Target, the bacterial translesion error-prone DNA polymerase V autoproteolytic subunit: MAVGALACARHRLPLAGEAVPAGFPSPAEEYLERPLDLNEYVAPRPEATFFVRVSGDSMIGAGIHHGDLLVVDRSQEPRPGNVVIALVDGEFTVKRLVREGEGLVLAPENEAYAPIALTPETEFSVWGVVRHVVHRV

Starting nanobody (VHH), numbered sequentially along the chain: QVQLQESGGGLVQAGGSLRLSCAASGFTVSGKGMGWYRQAPGKEREFVAAIILIDHTFYADSVKGRFTISRDNAKNTVYLQMNSLKPEDTAVYYCAAKLLIGGRFGAYWGQGTQVTVSS

This is the structural model for those sequences.
Amino acid sequence: MAVGALACARHRLPLAGEAVPAGFPSPAEEYLERPLDLNEYVAPRPEATFFVRVSGDSMIGAGIHHGDLLVVDRSQEPRPGNVVIALVDGEFTVKRLVREGEGLVLAPENEAYAPIALTPETEFSVWGVVRHVVHRV
Amino acid sequence: QVQLQESGGGLVQAGGSLRLSCAASGFTVSGKGMGWYRQAPGKEREFVAAIILIDHTFYADSVKGRFTISRDNAKNTVYLQMNSLKPEDTAVYYCAAKLLIGGRFGAYWGQGTQVTVSS
């Protein structure tokens, strides 16, 4: 798995003061909010933040597609509901951690893939919690 | 160097309680798969309880409702609270960790602590 660590320089860029509704563009510069540094926004703990490139399509239901860049926090404890990068049986995978009854499951967000049950016998490790996806359009 | 050291075993009357401790060194217990297993004389080692991630726990059917696994990350220690003990709970109890070291998963075991429940 190829991993990029975050090297932060401060770079504040304009943030529009209002959300743009679909079908009604609002380009007026007078709506600017406080400037946004994207690194500050996505990486409140930059020393624990890493970038990972997505390969495959098991998470398309979560808006994560092949070639996307994941922003991953390795200091956050994983909880049900989180999307995580996990090592399972020697393979890295991106899945959603889900509570099912008394059990935990690493669930794909794509019907074509099977979930992975997490039991005491499962060899797994959560590498990090996915916080953001950077998707090029 | 990974080490697990159990303590808290002993002789107890049926219906009594014991708390086992597993002090870990060489790794941090937080987020790791930690568990308790037991082996009675002449029997195979069997699963008792496990804790994974922050607080997700598993129990063997034979101990559900009577035993509680917990973890104290500040003390780097895992506990097994055993209540309503029965003679069939008599065994050597082992603490175990499933760890990823050098890119490989391994099971690491303590030396064990004897629990004896008299009728």

All structures and rankings here come from computed predictions of the interface, not from measurements.

## Mutant 1: I52W

The CDR2 edit I52W ranks far lower than the starting nanobody, which remains the parent sequence. Binder I52 rests against the hydrophobic target residues L104 and F124. With tryptophan there, the nanobody cannot be placed on the target with confidence. The indole ring is probably too bulky for the space that isoleucine occupies.

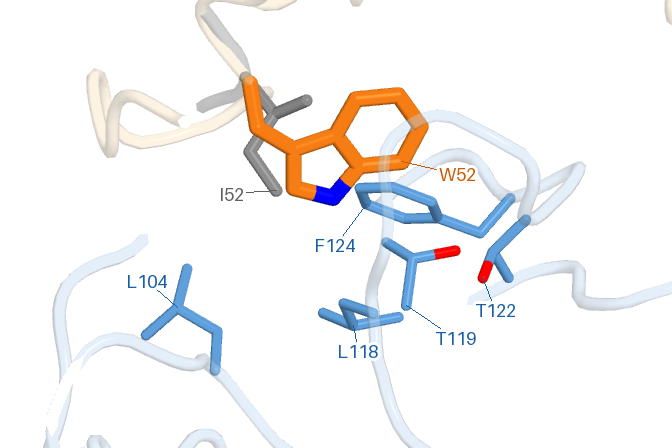
I52W laid onto the parent's pose, with the old side chain in gray, the new one in orange and target residues, including L104, L118 and F124, in blue. These views use one predicted model apiece and draw its polar contacts as dashes; the text goes by what most predictions agree on, which may be fewer bonds.

## Mutant 2: F58T

Predicted binding is much weaker with F58T in CDR2, and the edit is dropped. The binder's phenylalanine lies against T119 and P120 in a target loop, whereas the mutant has no reliable bound model. Aromatic faces pair well with proline rings, and a small, polar threonine likely covers too little of this surface.

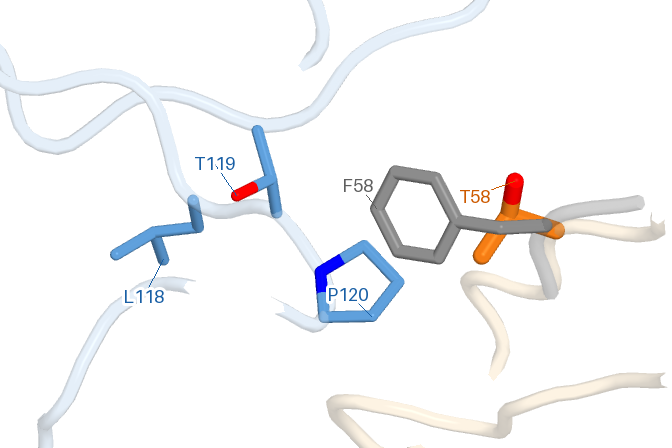
F58T beside target residues L118, T119 and P120.

## Mutant 3: L100G

L100G, in CDR3, ranks far below the parent sequence. Binder L100 makes a nonpolar contact with L87 on a target strand, and with glycine the binding geometry becomes uncertain. Glycine removes the side chain and also makes the backbone more flexible, so either effect could be responsible. Leucine stays.

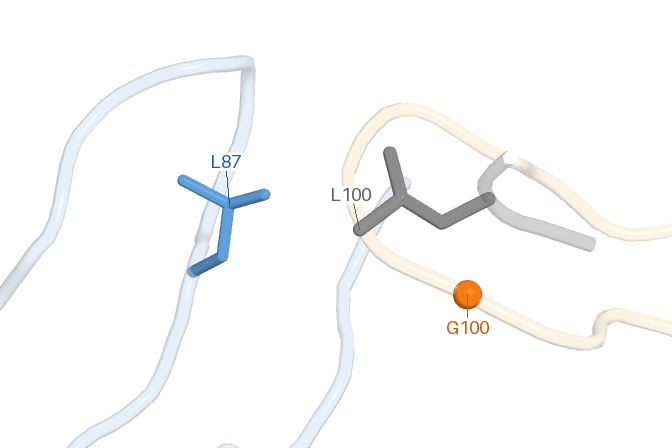
L100G next to target residue L87.

## Mutant 4: L53G

With L53G in CDR2, predicted binding is far weaker, so the parent sequence stands. Binder L53 sits against target L97 and F124, and no dependable complex emerges for the mutant. Removing the side chain plausibly leaves this hydrophobic patch unfilled.

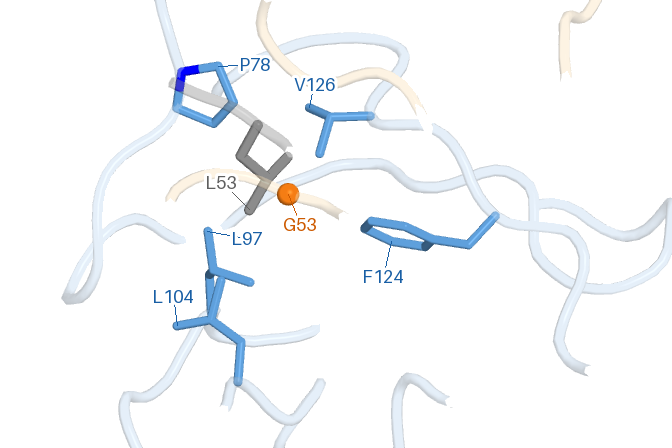
L53G among target residues P78, L97, L104, F124 and V126.

## Mutant 5: L53Y

Tyrosine at the same position, L53Y, ranks far lower and is not kept. Leucine's contacts with target L97 and F124 give way to an uncertain placement of the whole binder. Taken with the glycine result, this suggests a site that needs filling but cannot accommodate a large, rigid ring.

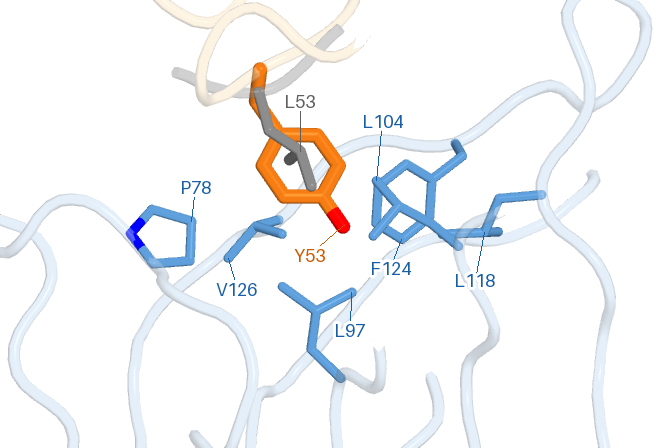
L53Y with target residues including L97, L104, L118 and F124.

## Mutant 6: L100I

The CDR3 edit L100I makes predicted binding much weaker and is discarded. The parent's leucine touches target L87, but the mutant gives no trustworthy model in which to examine that contact. Because the two side chains match in size and are similarly hydrophobic, shape is the likely cause. Isoleucine branches closer to the backbone, which may alter its reach or the conformation of the loop.

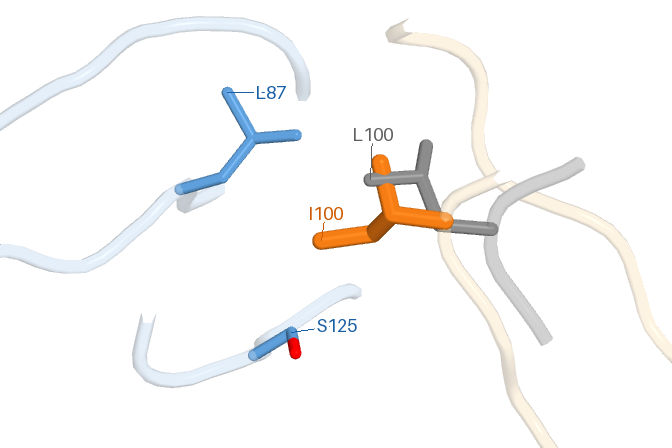
L100I near target residues L87 and S125.

## Mutant 7: G33N

G33N, in CDR1, ranks far higher, and this mutant becomes the parent sequence. Binder G33 has no consistent contact with the target, while asparagine just grazes target P120 and T122. Elsewhere, binder I52 loses contact with target L104, and binder K98 loses its hydrogen bond to the backbone of target E121. These changes do not explain so large a gain. Asparagine may restrain a loop that glycine leaves flexible.

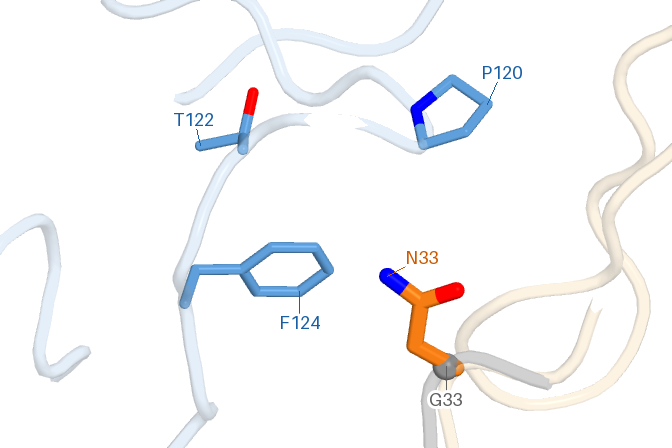
G33N with target residues P120, T122 and F124.

## Mutant 8: I54L

Predicted binding is stronger with I54L in CDR2, and the edit joins G33N in the parent sequence. Isoleucine lies against the charged target residues E77 and R79. Leucine instead meets target P80, L97, R99 and L104, and its backbone forms a hydrogen bond to R99. This more hydrophobic setting probably suits an aliphatic side chain better.

Nearby, binder I52, L53 and H56 pick up contacts with target L104, P78 and G103, respectively, although binder K98 gives up a salt bridge to target E121.

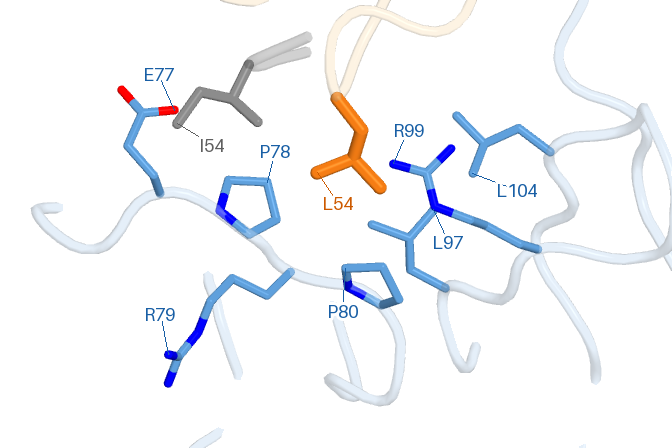
I54L with target residues including E77, R79, P80, L97, R99 and L104.

## Mutant 9: L53H

L53H ranks far lower than the parent sequence, which is retained. Binder L53 now contacts target P78 as well as L97 and F124, whereas the histidine mutant has no well-defined binding mode. A flat, rigid imidazole may be the wrong shape for this space, even though it is smaller than the side chain of tyrosine.

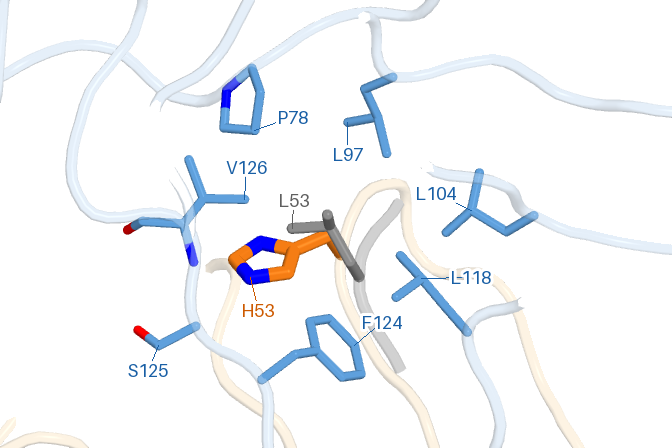
L53H among target residues including P78, L97, F124 and V126.

## Mutant 10: L53W

For L53W, predicted binding is much weaker, and leucine is again kept. The mutant cannot be positioned reliably, so there are no new contacts to compare with those of leucine at target P78, L97 and F124. Tryptophan offers ample nonpolar surface, which suggests that hydrophobicity cannot make up for a poor fit here.

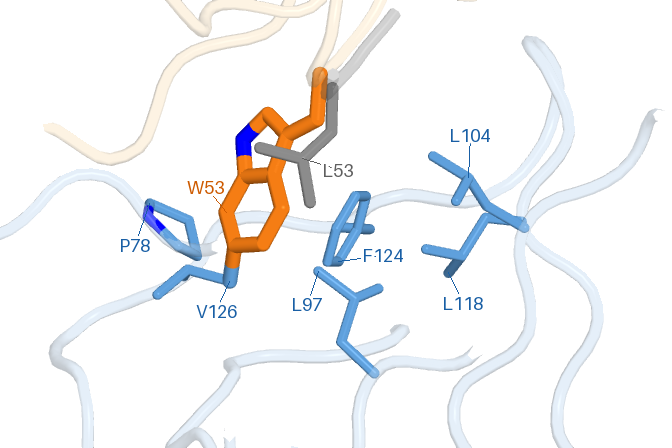
L53W with target residues including P78, L97, L104 and F124.

## Mutant 11: H56V

The CDR2 edit H56V ranks higher and is carried forward with G33N and I54L. Histidine lies against target G103 and L104 and forms a hydrogen bond to the backbone of target E102. Valine gives up that bond but keeps the packing. In addition, binder L53 reaches target L104, and the salt bridge from binder K98 to target E121 returns. A compact nonpolar side chain may let its neighbors settle well enough to outweigh the lost hydrogen bond.

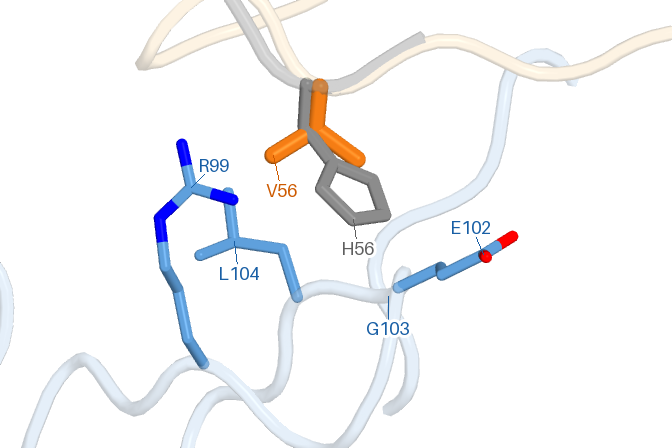
H56V beside target residues R99, E102, G103 and L104.

## Mutant 12: F58L

F58L ranks far below the parent sequence and is set aside. Leucine still touches target T119 and P120, as phenylalanine does. The losses appear elsewhere in CDR2, where binder A50, I52 and L53 separate from target P120, L118 and F124, respectively. The aromatic ring therefore seems to help seat the whole loop, beyond making its own contacts.

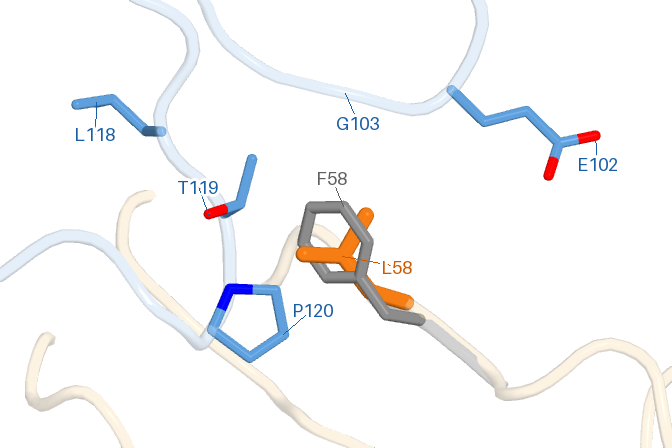
F58L with target residues including L118, T119 and P120.

## Mutant 13: K98L

Predicted binding is essentially unchanged by K98L in CDR3, and the parent sequence keeps lysine. Binder K98 forms a hydrogen bond to the backbone of target P120 and a salt bridge with target E121. Leucine trades these for contact with target E123, while binder N33 settles against P120. The new packing may offset the loss, or the polar bonds may contribute little because water competes for the same groups.

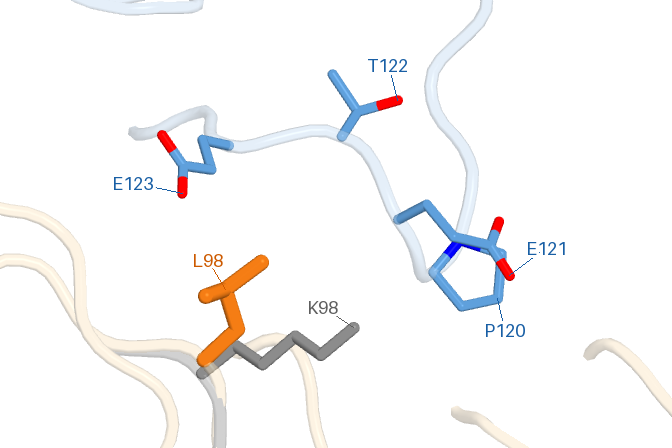
K98L alongside target residues P120, E121, T122 and E123.

## Mutant 14: L53F

With L53F, the nanobody ranks far lower, so the edit is not adopted. Phenylalanine preserves leucine's contacts with target P78, L104 and F124 but exchanges L97 for V126. The backbone hydrogen bond from binder L54 to target R99 disappears, as does the salt bridge from binder K98 to target E121. The ring appears to fit only by disturbing other parts of the interface, in line with the other aromatic edits at this position.

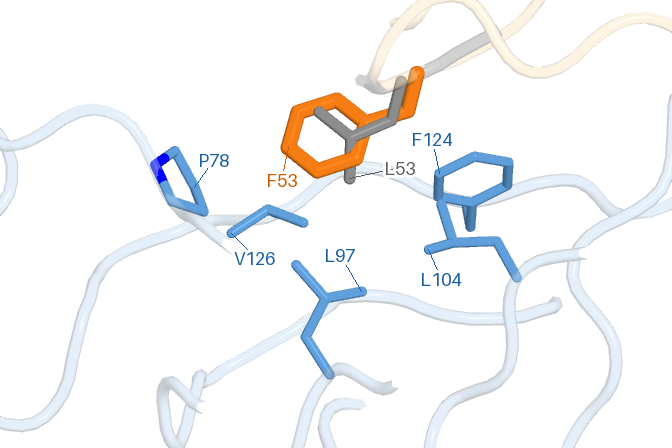
L53F among target residues P78, L97, L104, F124 and V126.

## Mutant 15: F58T

F58T, now made in the G33N/I54L/H56V parent sequence, gives weaker predicted binding and is dropped. Threonine keeps the contact with target P120 but not with T119. Binder I52 picks up T119, while binder V56 loses target G103. The penalty is smaller than in the starting nanobody, perhaps because the accumulated edits help hold the complex together without the ring.

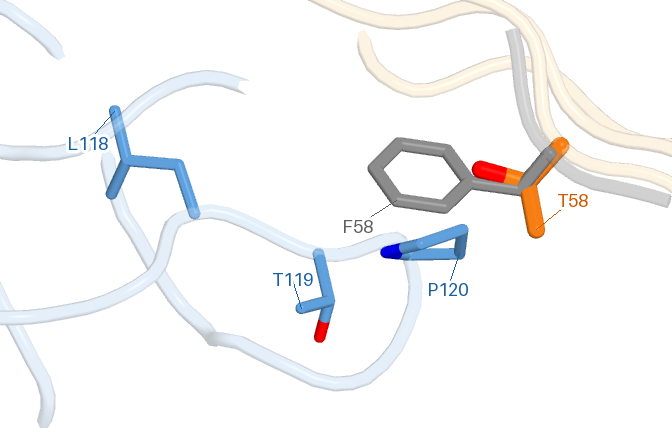
F58T with target residues L118, T119 and P120.

## Mutant 16: L53E

L53E ranks about level with the parent sequence, which stays as it is. Glutamate remains against target P78 and F124, loses L97 and L104, and adds V126. Binder S30 gains a hydrogen bond to target E77, and binder L54 and V56 gain contacts with target P78 and R99, respectively.

A charge is usually costly on such a nonpolar patch. Glutamate, however, is flexible and close to leucine in size, and the neighboring gains may compensate. Set against glycine and the aromatic residues, it suggests that size and shape matter more here than strict hydrophobicity.

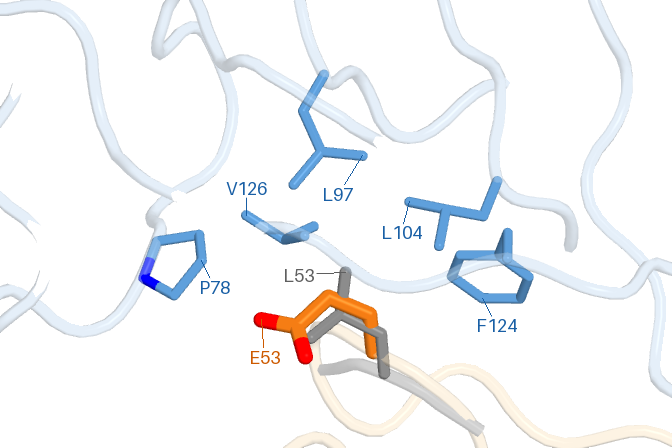
L53E with target residues P78, L97, L104, F124 and V126.

## Mutant 17: L54W

Predicted binding is weaker for L54W, and leucine is retained. Tryptophan keeps the contacts with target P80, L97 and L104 and the backbone hydrogen bond to R99. It also lies against target P78, R79 and R99 and donates a hydrogen bond to the P78 backbone. Binder F58 and L100 gain target L118 and F92, respectively.

However, binder A50 parts from target P120, and binder I52 from target L118 and F124. The larger side chain probably makes its local gains at the expense of more valuable packing elsewhere in CDR2.

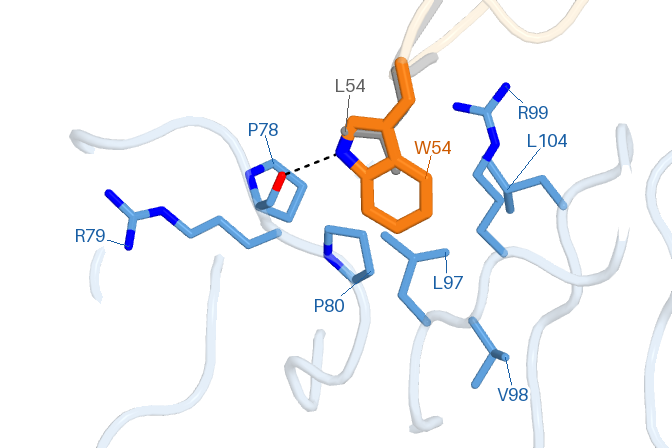
L54W with target residues including P78, R79, P80, L97, R99 and L104.

## Final design and interface preferences

The highest-ranking design is G33N/I54L/H56V. Its interface is modelled with confidence, and its predicted binding is far stronger than that of the starting nanobody.

Final sequence: QVQLQESGGGLVQAGGSLRLSCAASGFTVSGKNMGWYRQAPGKEREFVAAIILLDVTFYADSVKGRFTISRDNAKNTVYLQMNSLKPEDTAVYYCAAKLLIGGRFGAYWGQGTQVTVSS

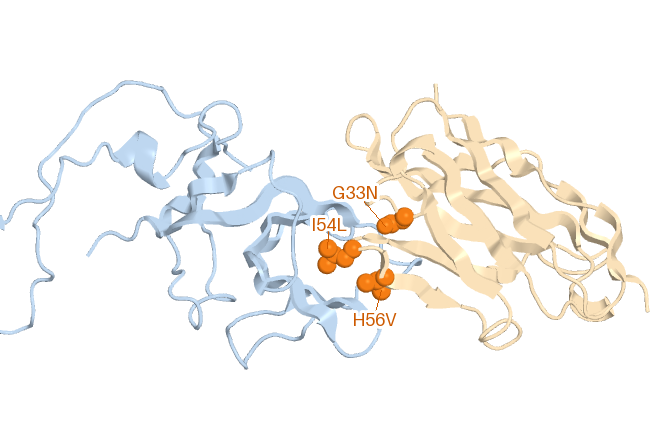
The whole final complex, with the target in pale blue, the binder in pale orange and the side chains changed by G33N/I54L/H56V as orange spheres.

The predictions favor a largely hydrophobic interface centered on CDR2. Binder I52, L53, L54 and V56 cover the target surface formed by P78, P80, L97, G103, L104, L118 and F124, with a backbone hydrogen bond from L54 to target R99. Binder F47, A50 and F58 gather around target P120. From CDR3, L100 and F105 contact target L87 and S125, and F105 also reaches target E123 and F124. Binder F47, A50 and F105 are never varied, so their preferences are unknown.

Among the residues compared, the predictions favor isoleucine at binder position 52, a medium-sized, non-aromatic side chain at 53 (leucine or glutamate), leucine at 54 and 100, valine at 56 and phenylalanine at 58. Asparagine is strongly preferred to glycine at 33 despite little direct contact, while 98 accepts lysine or leucine. The edits to avoid are aromatic rings at 53, tryptophan at 52 or 54, glycine at 53 or 100, isoleucine at 54 or 100, and loss of the ring at 58. Overall, the predictions reward side chains whose shape fits the site over those that simply add bulk or contacts.